# Trial Notes on a Two-Helix Minibinder Against Carbonic Anhydrase

The target is carbonic anhydrase.

Target sequence: MYCTLICCMDGRFNMAVNEYIRVKYGYVYVDTITDAGPVSKIINESYLKDIEDKIVLISVRKHKSDHLFIAGHHDCAGCPVDDDTQKGYIEEAVDILKKDLKDIKVTGIFIDGDFNIKVVKEV

Starting binder sequence, the first reference: GNEAEIEALQAILDEFTEMVRILFRMIHELQGGDLELIARLQQMIAIIRHMANMVHEIMERLRQQ

Here is the predicted structure of the unmutated complex.
Amino acid sequence: MYCTLICCMDGRFNMAVNEYIRVKYGYVYVDTITDAGPVSKIINESYLKDIEDKIVLISVRKHKSDHLFIAGHHDCAGCPVDDDTQKGYIEEAVDILKKDLKDIKVTGIFIDGDFNIKVVKEV
Amino acid sequence: GNEAEIEALQAILDEFTEMVRILFRMIHELQGGDLELIARLQQMIAIIRHMANMVHEIMERLRQQ
């Protein structure tokens, strides 16, 4: 019933990603963790423990989330790279999170300027 | 089994996903210029989400048979 979403605070895209997850995957509740460019912070690993504590202590342990989504988006101020480069960062973030969170499914998604959502990696 | 029925329901969910994408793009393109239309588009997204929930429930019941 619960999944977990890490996404940018950018209001243009975070609601669209949330509804995509609800519609496509059928999760009733989406525990949402936002930051300015969280994909780049995960691959930097300087904030990884803080993000993973939120995922584990609340979303997984209390809410029984079994699926983690990490989303990046077009035209991200916190990650100012082209779309293909950001998709690569999302794949890297998926690998880092899965290494630490082996018992849950991890899906990386990218939303472009036309609101097309692509699954870039799922493990 | 129910594989054909599940595949048909998955196709419906894919159509709902595309409809939600279009609705978010329309809201974005309005740039706040028509609040009544924006509210209607938001209502449509909520309706689609509710229908998607019902489709997911049907799919889950079929997978358990």

All structures and binding effects described here come from computation; none was measured in a laboratory.

## Both binder helices over the target helix

Trial 1 makes three replacements, F16Y/F24L/A52L. With them in place, predicted binding to the target is much weaker than for the reference, which stays as it was. In the reference, the binder's Phe24, on helix 1, sits against target Met15, Ala16, Glu19 and Phe115. Binder Phe16 only grazes target Val23, which Ala52 on helix 2 also contacts. The model finds no reliable placement for the variant, so new contacts cannot be read. Leu24 gives up an aromatic ring beside Phe115, which may contribute, but the three effects cannot be separated.

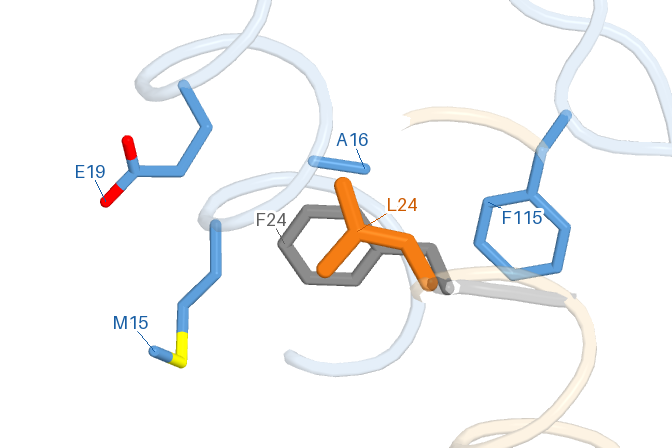
Close-up of F24L laid onto the earlier pose, with the old side chain gray, the new one orange and target residues Met15, Ala16, Glu19 and Phe115 blue. The close-ups each come from a single predicted structure, whose polar contacts are dashed; the description keeps to bonds found in a majority of the models.

Trial 2 makes the replacements L13A/R49W/A52E. With these, the modelled association of the binder with the target seems to deteriorate badly, and the reference is kept. Binder Arg49, on helix 2, had formed a salt bridge with target Glu19 and lain against Arg22; binder Leu13 had lightly touched Val23 and Lys24. Again the variant has no dependable pose. Tryptophan carries no charge to pair with Glu19, a likely but unproven part of the loss.

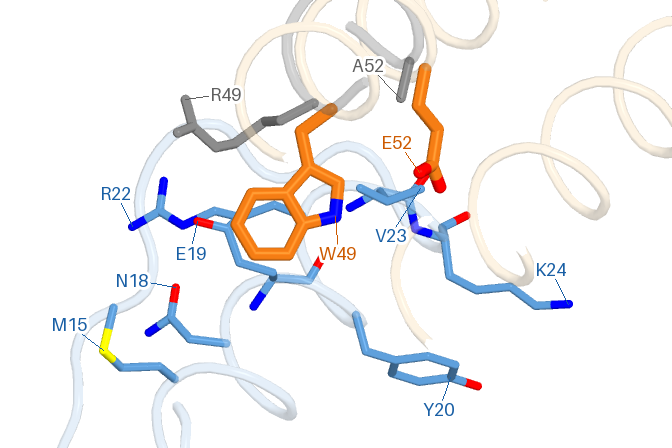
Close-up of R49W and A52E laid onto the earlier pose, near target residues Glu19, Arg22, Val23 and Lys24.

## Helix 1 facing Phe115

Trial 3 makes the replacements D14G/R21L/H28Y. Predicted affinity for the target is about unchanged, and the variant is not carried forward. Gly14 loses the salt bridge that binder Asp14 made with target Lys24. Arg21 had hydrogen-bonded to Asn116 and to the backbone of Asp114; Leu21 instead rests on Tyr20 and Ile117. Tyr28 keeps His28's contact with Phe115 and adds Arg12. Gains and losses may cancel here, though the combination cannot show which replacement does what.

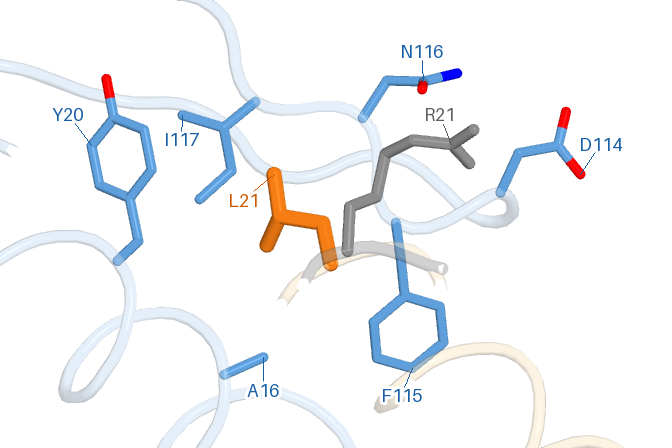
Close-up of R21L, with target residues Tyr20, Asp114, Phe115, Asn116 and Ile117.

Trial 4 makes a single replacement, F24Y. In this variant, recognition of the target is predicted to be poorer than in the reference, which remains in place. Tyr24 touches the same four target residues as Phe24 did: Met15, Ala16, Glu19 and Phe115. Binder Val20 even gains contact with Glu19. The contact list therefore does not explain the loss; the cost of placing a polar hydroxyl in a largely nonpolar spot is one possibility.

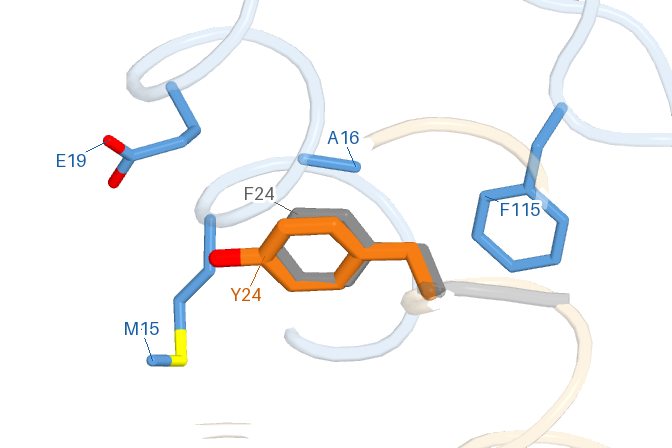
Close-up of F24Y, with target residues Met15, Ala16, Glu19 and Phe115.

Trial 5 makes the replacements F16M/R25I/A52S. For the binder in complex with the target, this is computed to be an affinity-reducing change, and the reference stands. Met16 and Ser52 keep the earlier contacts with Val23. The visible difference is at position 25, where arginine had paired with target Asp114 and packed against Phe115. Ile25 retains only a contact with Asp114. Losing the positive charge beside an aspartate probably hurts, although the other two replacements may also matter.

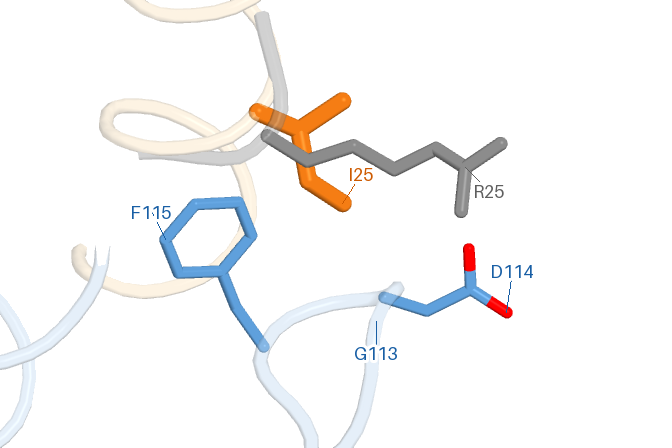
Close-up of R25I, with target residues Gly113, Asp114 and Phe115.

Trial 6 makes the replacement R21L alone. Binding-wise, the variant is predicted to be improved, and it becomes the new reference. Arg21's hydrogen bonds to Asn116 and the Asp114 backbone disappear, as does its packing on Phe115 and Asn116. Leu21 settles against target Tyr20 and Ile117. A nonpolar side chain plausibly suits these neighbours better than a charged one. Since the same leucine gave no net gain in trial 3, D14G, H28Y or both probably offset its benefit there.

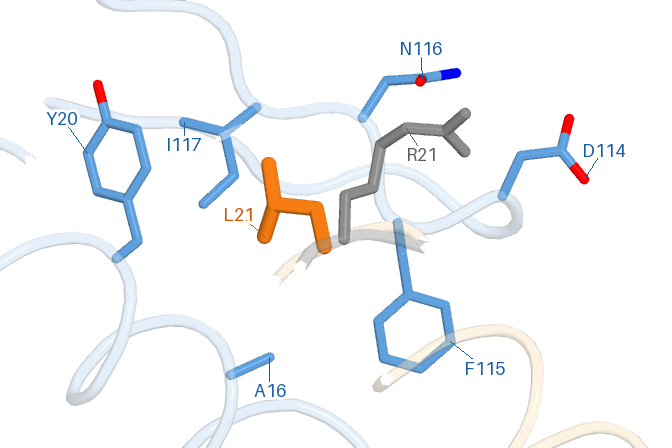
Close-up of R21L as a single replacement, with target residues Tyr20, Asp114, Phe115, Asn116 and Ile117.

## The target helix from Glu19 to Lys24

Trial 7 makes the replacements T17A/F24Y/L35E. With them in place, predicted binding to the target is stronger than for the reference, so all three are carried forward. Binder Thr17 had touched only Tyr20; Ala17 meets Tyr20, Val23 and Lys24. Tyr24 keeps Phe24's contacts, while position 35 has no steady target contact before or after. Elsewhere, the Gln10 side chain gains a hydrogen bond to the backbone of Lys24, and Val20 now reaches Glu19. The smaller alanine may allow a closer fit, but the gain belongs to the set. F24Y alone was unfavorable in the starting design, so its partners or the new Leu21 may compensate.

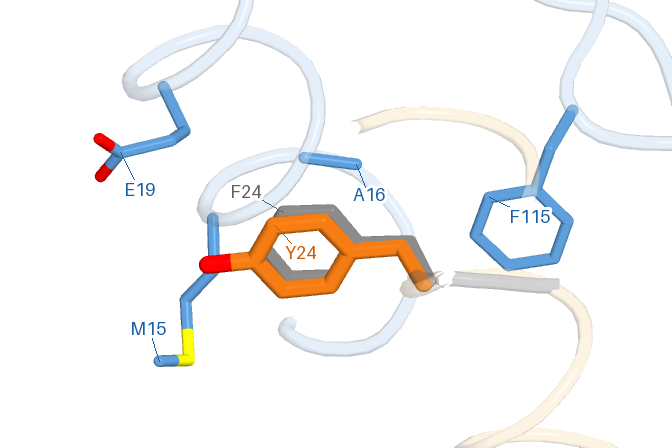
Close-up of F24Y in the combined variant, with target residues Met15, Ala16, Glu19 and Phe115.

Trial 8 makes the replacements F16S/V20F/I48V. With these, the association with the target seems, in the model, to deteriorate strongly; the reference is unchanged. Phe20 keeps Val20's contact with Glu19 and adds Val23, while Ser16 still only brushes Val23. On helix 2, however, Ile45 loses Glu19, and His56 loses its hydrogen bond to the Val23 backbone and its contact with Tyr25. The bulkier Phe20 may disturb the fit of helix 2, but no single replacement can be blamed.

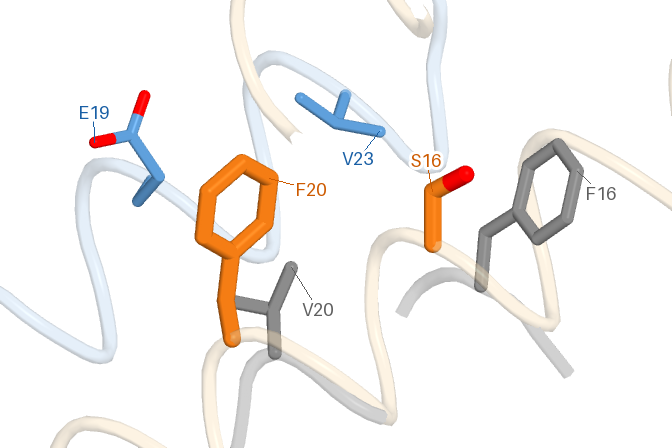
Close-up of V20F and F16S, with target residues Glu19 and Val23.

Trial 9 makes the replacements Q10E/L13F/D14N. Predicted affinity for the target is much reduced, and the reference stays. Glu10 no longer makes Gln10's hydrogen bond to the Lys24 backbone. Asn14 only grazes Lys24, where Asp14 had formed a salt bridge. Phe13 touches Val23 and Lys24 as lightly as Leu13 did. Neutral asparagine cannot replace aspartate's charge pairing with lysine, which probably accounts for some of the loss.

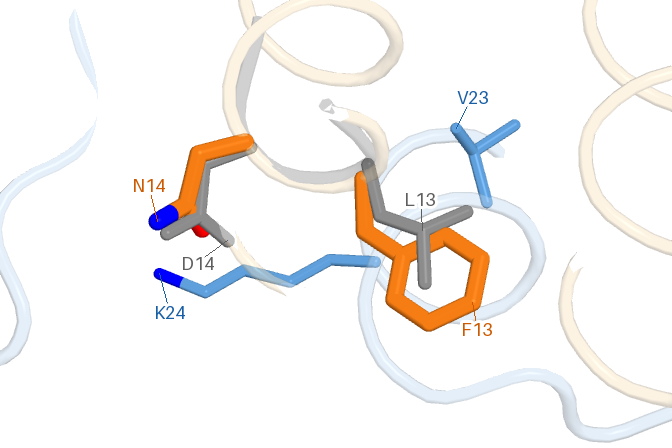
Close-up of L13F and D14N, with target residues Val23 and Lys24.

## Positions without steady target contact

Trial 10 makes the replacements I22T/A46P/V55I. In this variant, recognition of the target is predicted to be improved over the reference, and all three replacements are carried forward. Position 22 lies on helix 1, and positions 46 and 55 on helix 2. None has a steady contact with the target, either before or after. The contacts therefore do not explain the gain. An indirect effect through the binder's own structure is possible, but nothing here identifies which replacement supplies it.

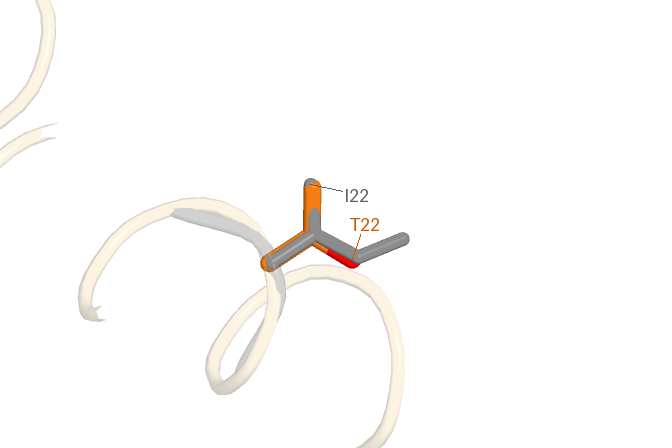
Close-up of I22T, with no target residue near enough to be drawn.

## Between the target helix and the Phe115 strand

Trial 11 makes the replacements F16G/L21F/A52L. For the binder in complex with the target, this is predicted to be a strongly affinity-reducing change, and the reference is retained. Phe21 keeps Leu21's neighbours, Ala16, Tyr20 and Ile117, and adds Ile111, Phe115 and Asn116. Yet Gln10 loses its hydrogen bond to the Lys24 backbone, Tyr24 loses Phe115, and Gly16 no longer reaches Val23. The larger ring may displace its neighbours, so more contact at one position need not mean a better overall fit.

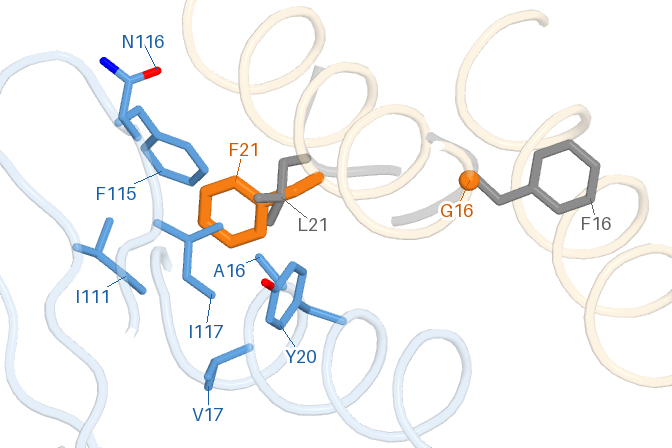
Close-up of L21F and F16G, with target residues Ala16, Tyr20, Ile111, Phe115, Asn116 and Ile117.

Trial 12 makes the replacements F16I/Y24W/R49A. Binding-wise, the variant is predicted to be severely impaired, and the reference remains. Ile16 packs more firmly on Val23 than Phe16 did. Trp24 keeps Met15, Ala16 and Phe115 but loses Glu19. Ala49 gives up Arg49's salt bridge with Glu19 and its contact with Arg22. Uncharged alanine cannot restore that pairing, a plausible contributor to the drop.

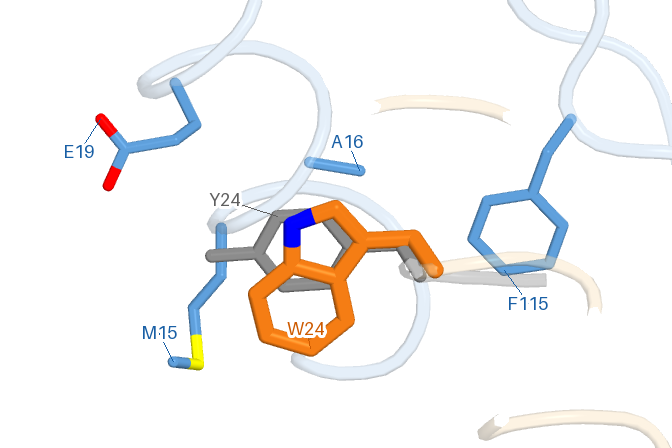
Close-up of Y24W, with target residues Met15, Ala16, Glu19 and Phe115.

Trial 13 makes the replacements L13R/F16A/L21N. With them in place, predicted binding to the target is much weaker than for the reference, which is kept. Arg13 gains hydrogen bonds to the backbone of Val23, Lys24 and Tyr25. Asn21 keeps Tyr20 and Ile117, loses Ala16, and hydrogen-bonds to the Phe115 backbone. Meanwhile, His56 loses its hydrogen bonds to the Val23 and Gly26 backbone and shifts towards Met1. Polar Asn21 probably suits its nonpolar surroundings less well than leucine, and the new hydrogen bonds do not rescue the prediction.

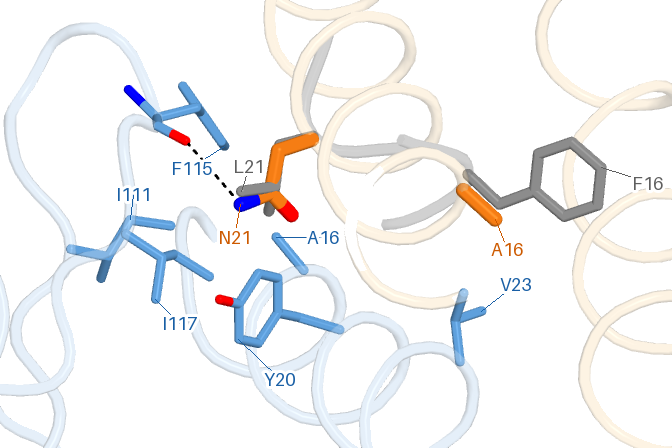
Close-up of L21N and F16A, with target residues Ala16, Tyr20, Val23, Ile111, Phe115 and Ile117.

## The turn from Val23 to Gly26

Trial 14 makes the single replacement H56E. With it, the modelled association with the target seems to deteriorate, and the reference stays. In the reference, the side chain of His56, on helix 2, hydrogen-bonds to the backbone of target Val23 and Gly26 and packs on Tyr25 and Gly26. Glu56 keeps only the Gly26 packing. Losing both the hydrogen bonds and an aromatic contact with Tyr25 is a likely reason, and here no other replacement confuses the comparison.

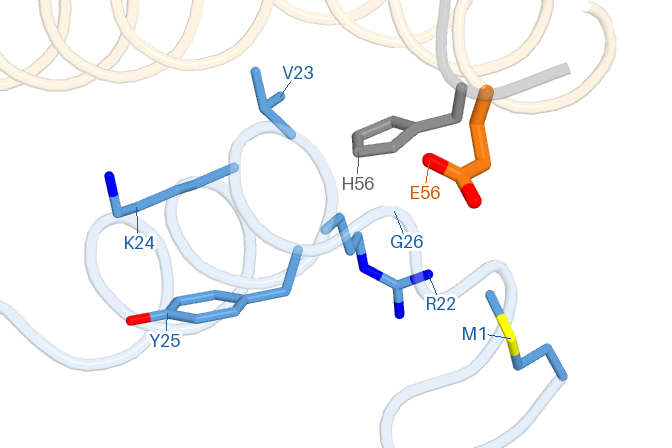
Close-up of H56E, with target residues Met1, Val23, Lys24, Tyr25 and Gly26.

## Position 17 beside Tyr20 and Lys24

Trial 15 makes the replacements F16S/A17M/R25E. Predicted affinity for the target is much reduced, and the reference is untouched. Ala17 had packed on Tyr20 and Lys24, and Arg25 on Asp114 and Phe115. The model cannot place this variant reliably, so its contacts remain unknown. Glu25 would bring a negative charge to the region of Asp114, where repulsion is a reasonable suspicion, but the larger Met17 and the loss of Phe16 may matter as well.

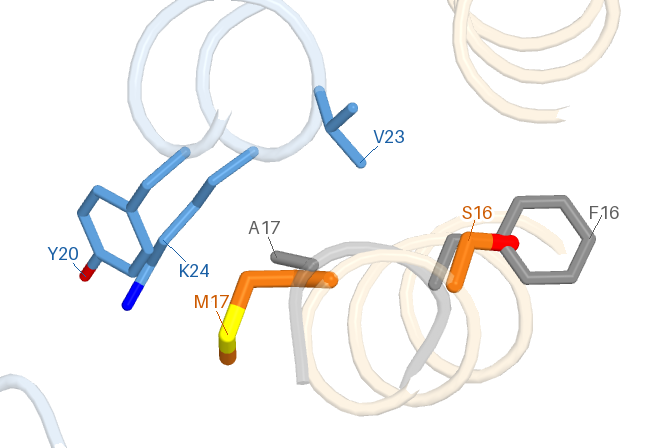
Close-up of A17M and F16S, with target residues Tyr20, Val23 and Lys24.

Trial 16 makes the replacements F16M/A17L/Y24I. In this variant, recognition of the target is predicted to be far poorer than in the reference, which is kept. Leu17 adds Val23 to Ala17's contacts, and Ile24 touches the same four residues as Tyr24. Arg25 even gains hydrogen bonds to Asn116 and to the backbone of Asp114 and Phe115. Against this, Gln10 loses its hydrogen bond to the Lys24 backbone, and Leu21 loses Tyr20 and Ile117. Extra bulk at position 17 may shift the helix, though this combination cannot prove it.

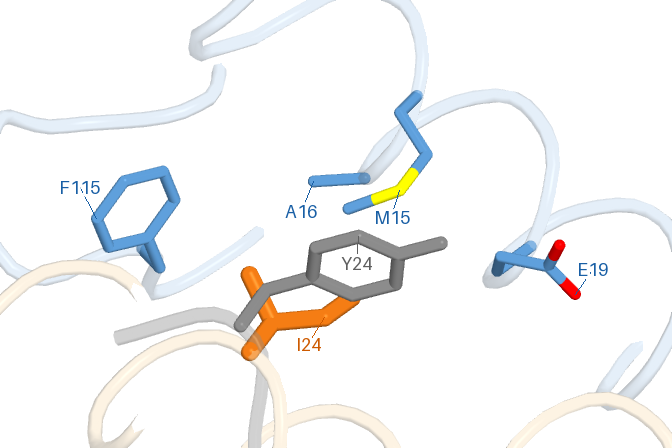
Close-up of Y24I, with target residues Met15, Ala16, Glu19 and Phe115.

Trial 17 makes the replacement A17L alone. For the binder in complex with the target, it is computed to be a strongly affinity-reducing change, so Ala17 stays. Leu17 again packs on Tyr20, Val23 and Lys24, one residue more than alanine. But Gln10 loses its hydrogen bond to the Lys24 backbone, and Asp14 loses its salt bridge with Lys24. The larger side chain probably crowds this patch and costs the binder its polar contacts nearby.

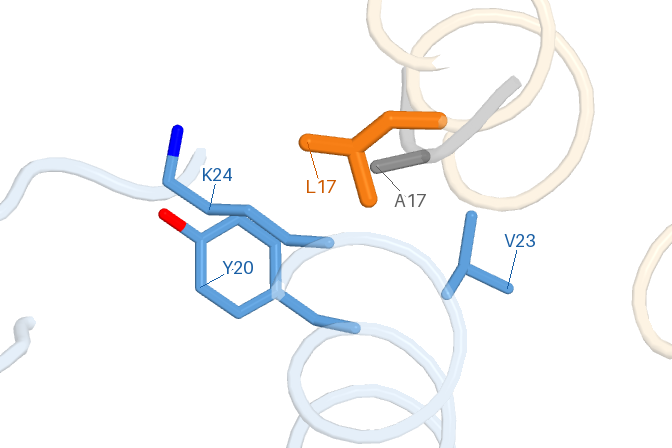
Close-up of A17L, with target residues Tyr20, Val23 and Lys24.

## The best design

The best design is the reference from trial 10. It carries R21L, T17A, F24Y, L35E, I22T, A46P and V55I, and is predicted to bind far better than the starting design.

Best binder sequence: GNEAEIEALQAILDEFAEMVLTLYRMIHELQGGDEELIARLQQMIPIIRHMANMIHEIMERLRQQ

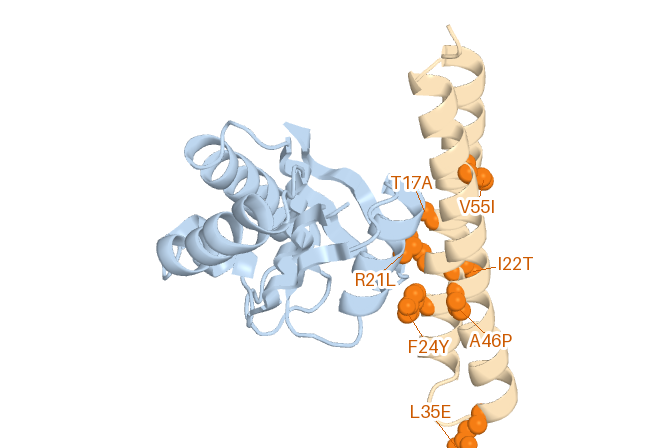
The whole complex of the best design, with the target pale blue, the binder pale orange and the side chains that differ from the start shown as orange spheres.

## What this target wants from a binder

The predictions favor a helix 1 that is small and nonpolar where it meets the target helix. Position 21 wants leucine: it improves on arginine by itself, while phenylalanine and asparagine appear only in much weaker combinations. Position 17 wants alanine. Leucine there is strongly unfavorable even alone, despite touching more of the target.

Position 24, beside Met15, Ala16, Glu19 and Phe115, appears to want phenylalanine or tyrosine. The choice between them seems to depend on the surrounding sequence. Leucine, isoleucine and tryptophan all occur in losing combinations, so the case against each is suggestive only.

Around this core, the predictions favor polar side chains matched to their partners. His56 is the best supported, since glutamate alone weakens predicted binding and loses the hydrogen bonds to the Val23 and Gly26 backbone. Asp14 opposite Lys24, Arg49 opposite Glu19, Arg25 near Asp114 and Gln10 at the Lys24 backbone also look worth keeping. Their replacements were tested only in combinations, and the one containing D14G came out about even.

Phe16, Leu13 and Ala52 are best left alone for now: every combination that changes them is predicted to be weaker, but none isolates their roles. The replacements at positions 22, 35, 46 and 55 belong to improved sets without touching the target, so their individual value is unknown.

What to avoid is bulk at position 17, lost charge pairing, and the assumption that more contacts mean stronger binding. Several variants gain contacts at one position while losing them elsewhere, and are still predicted to bind far less well.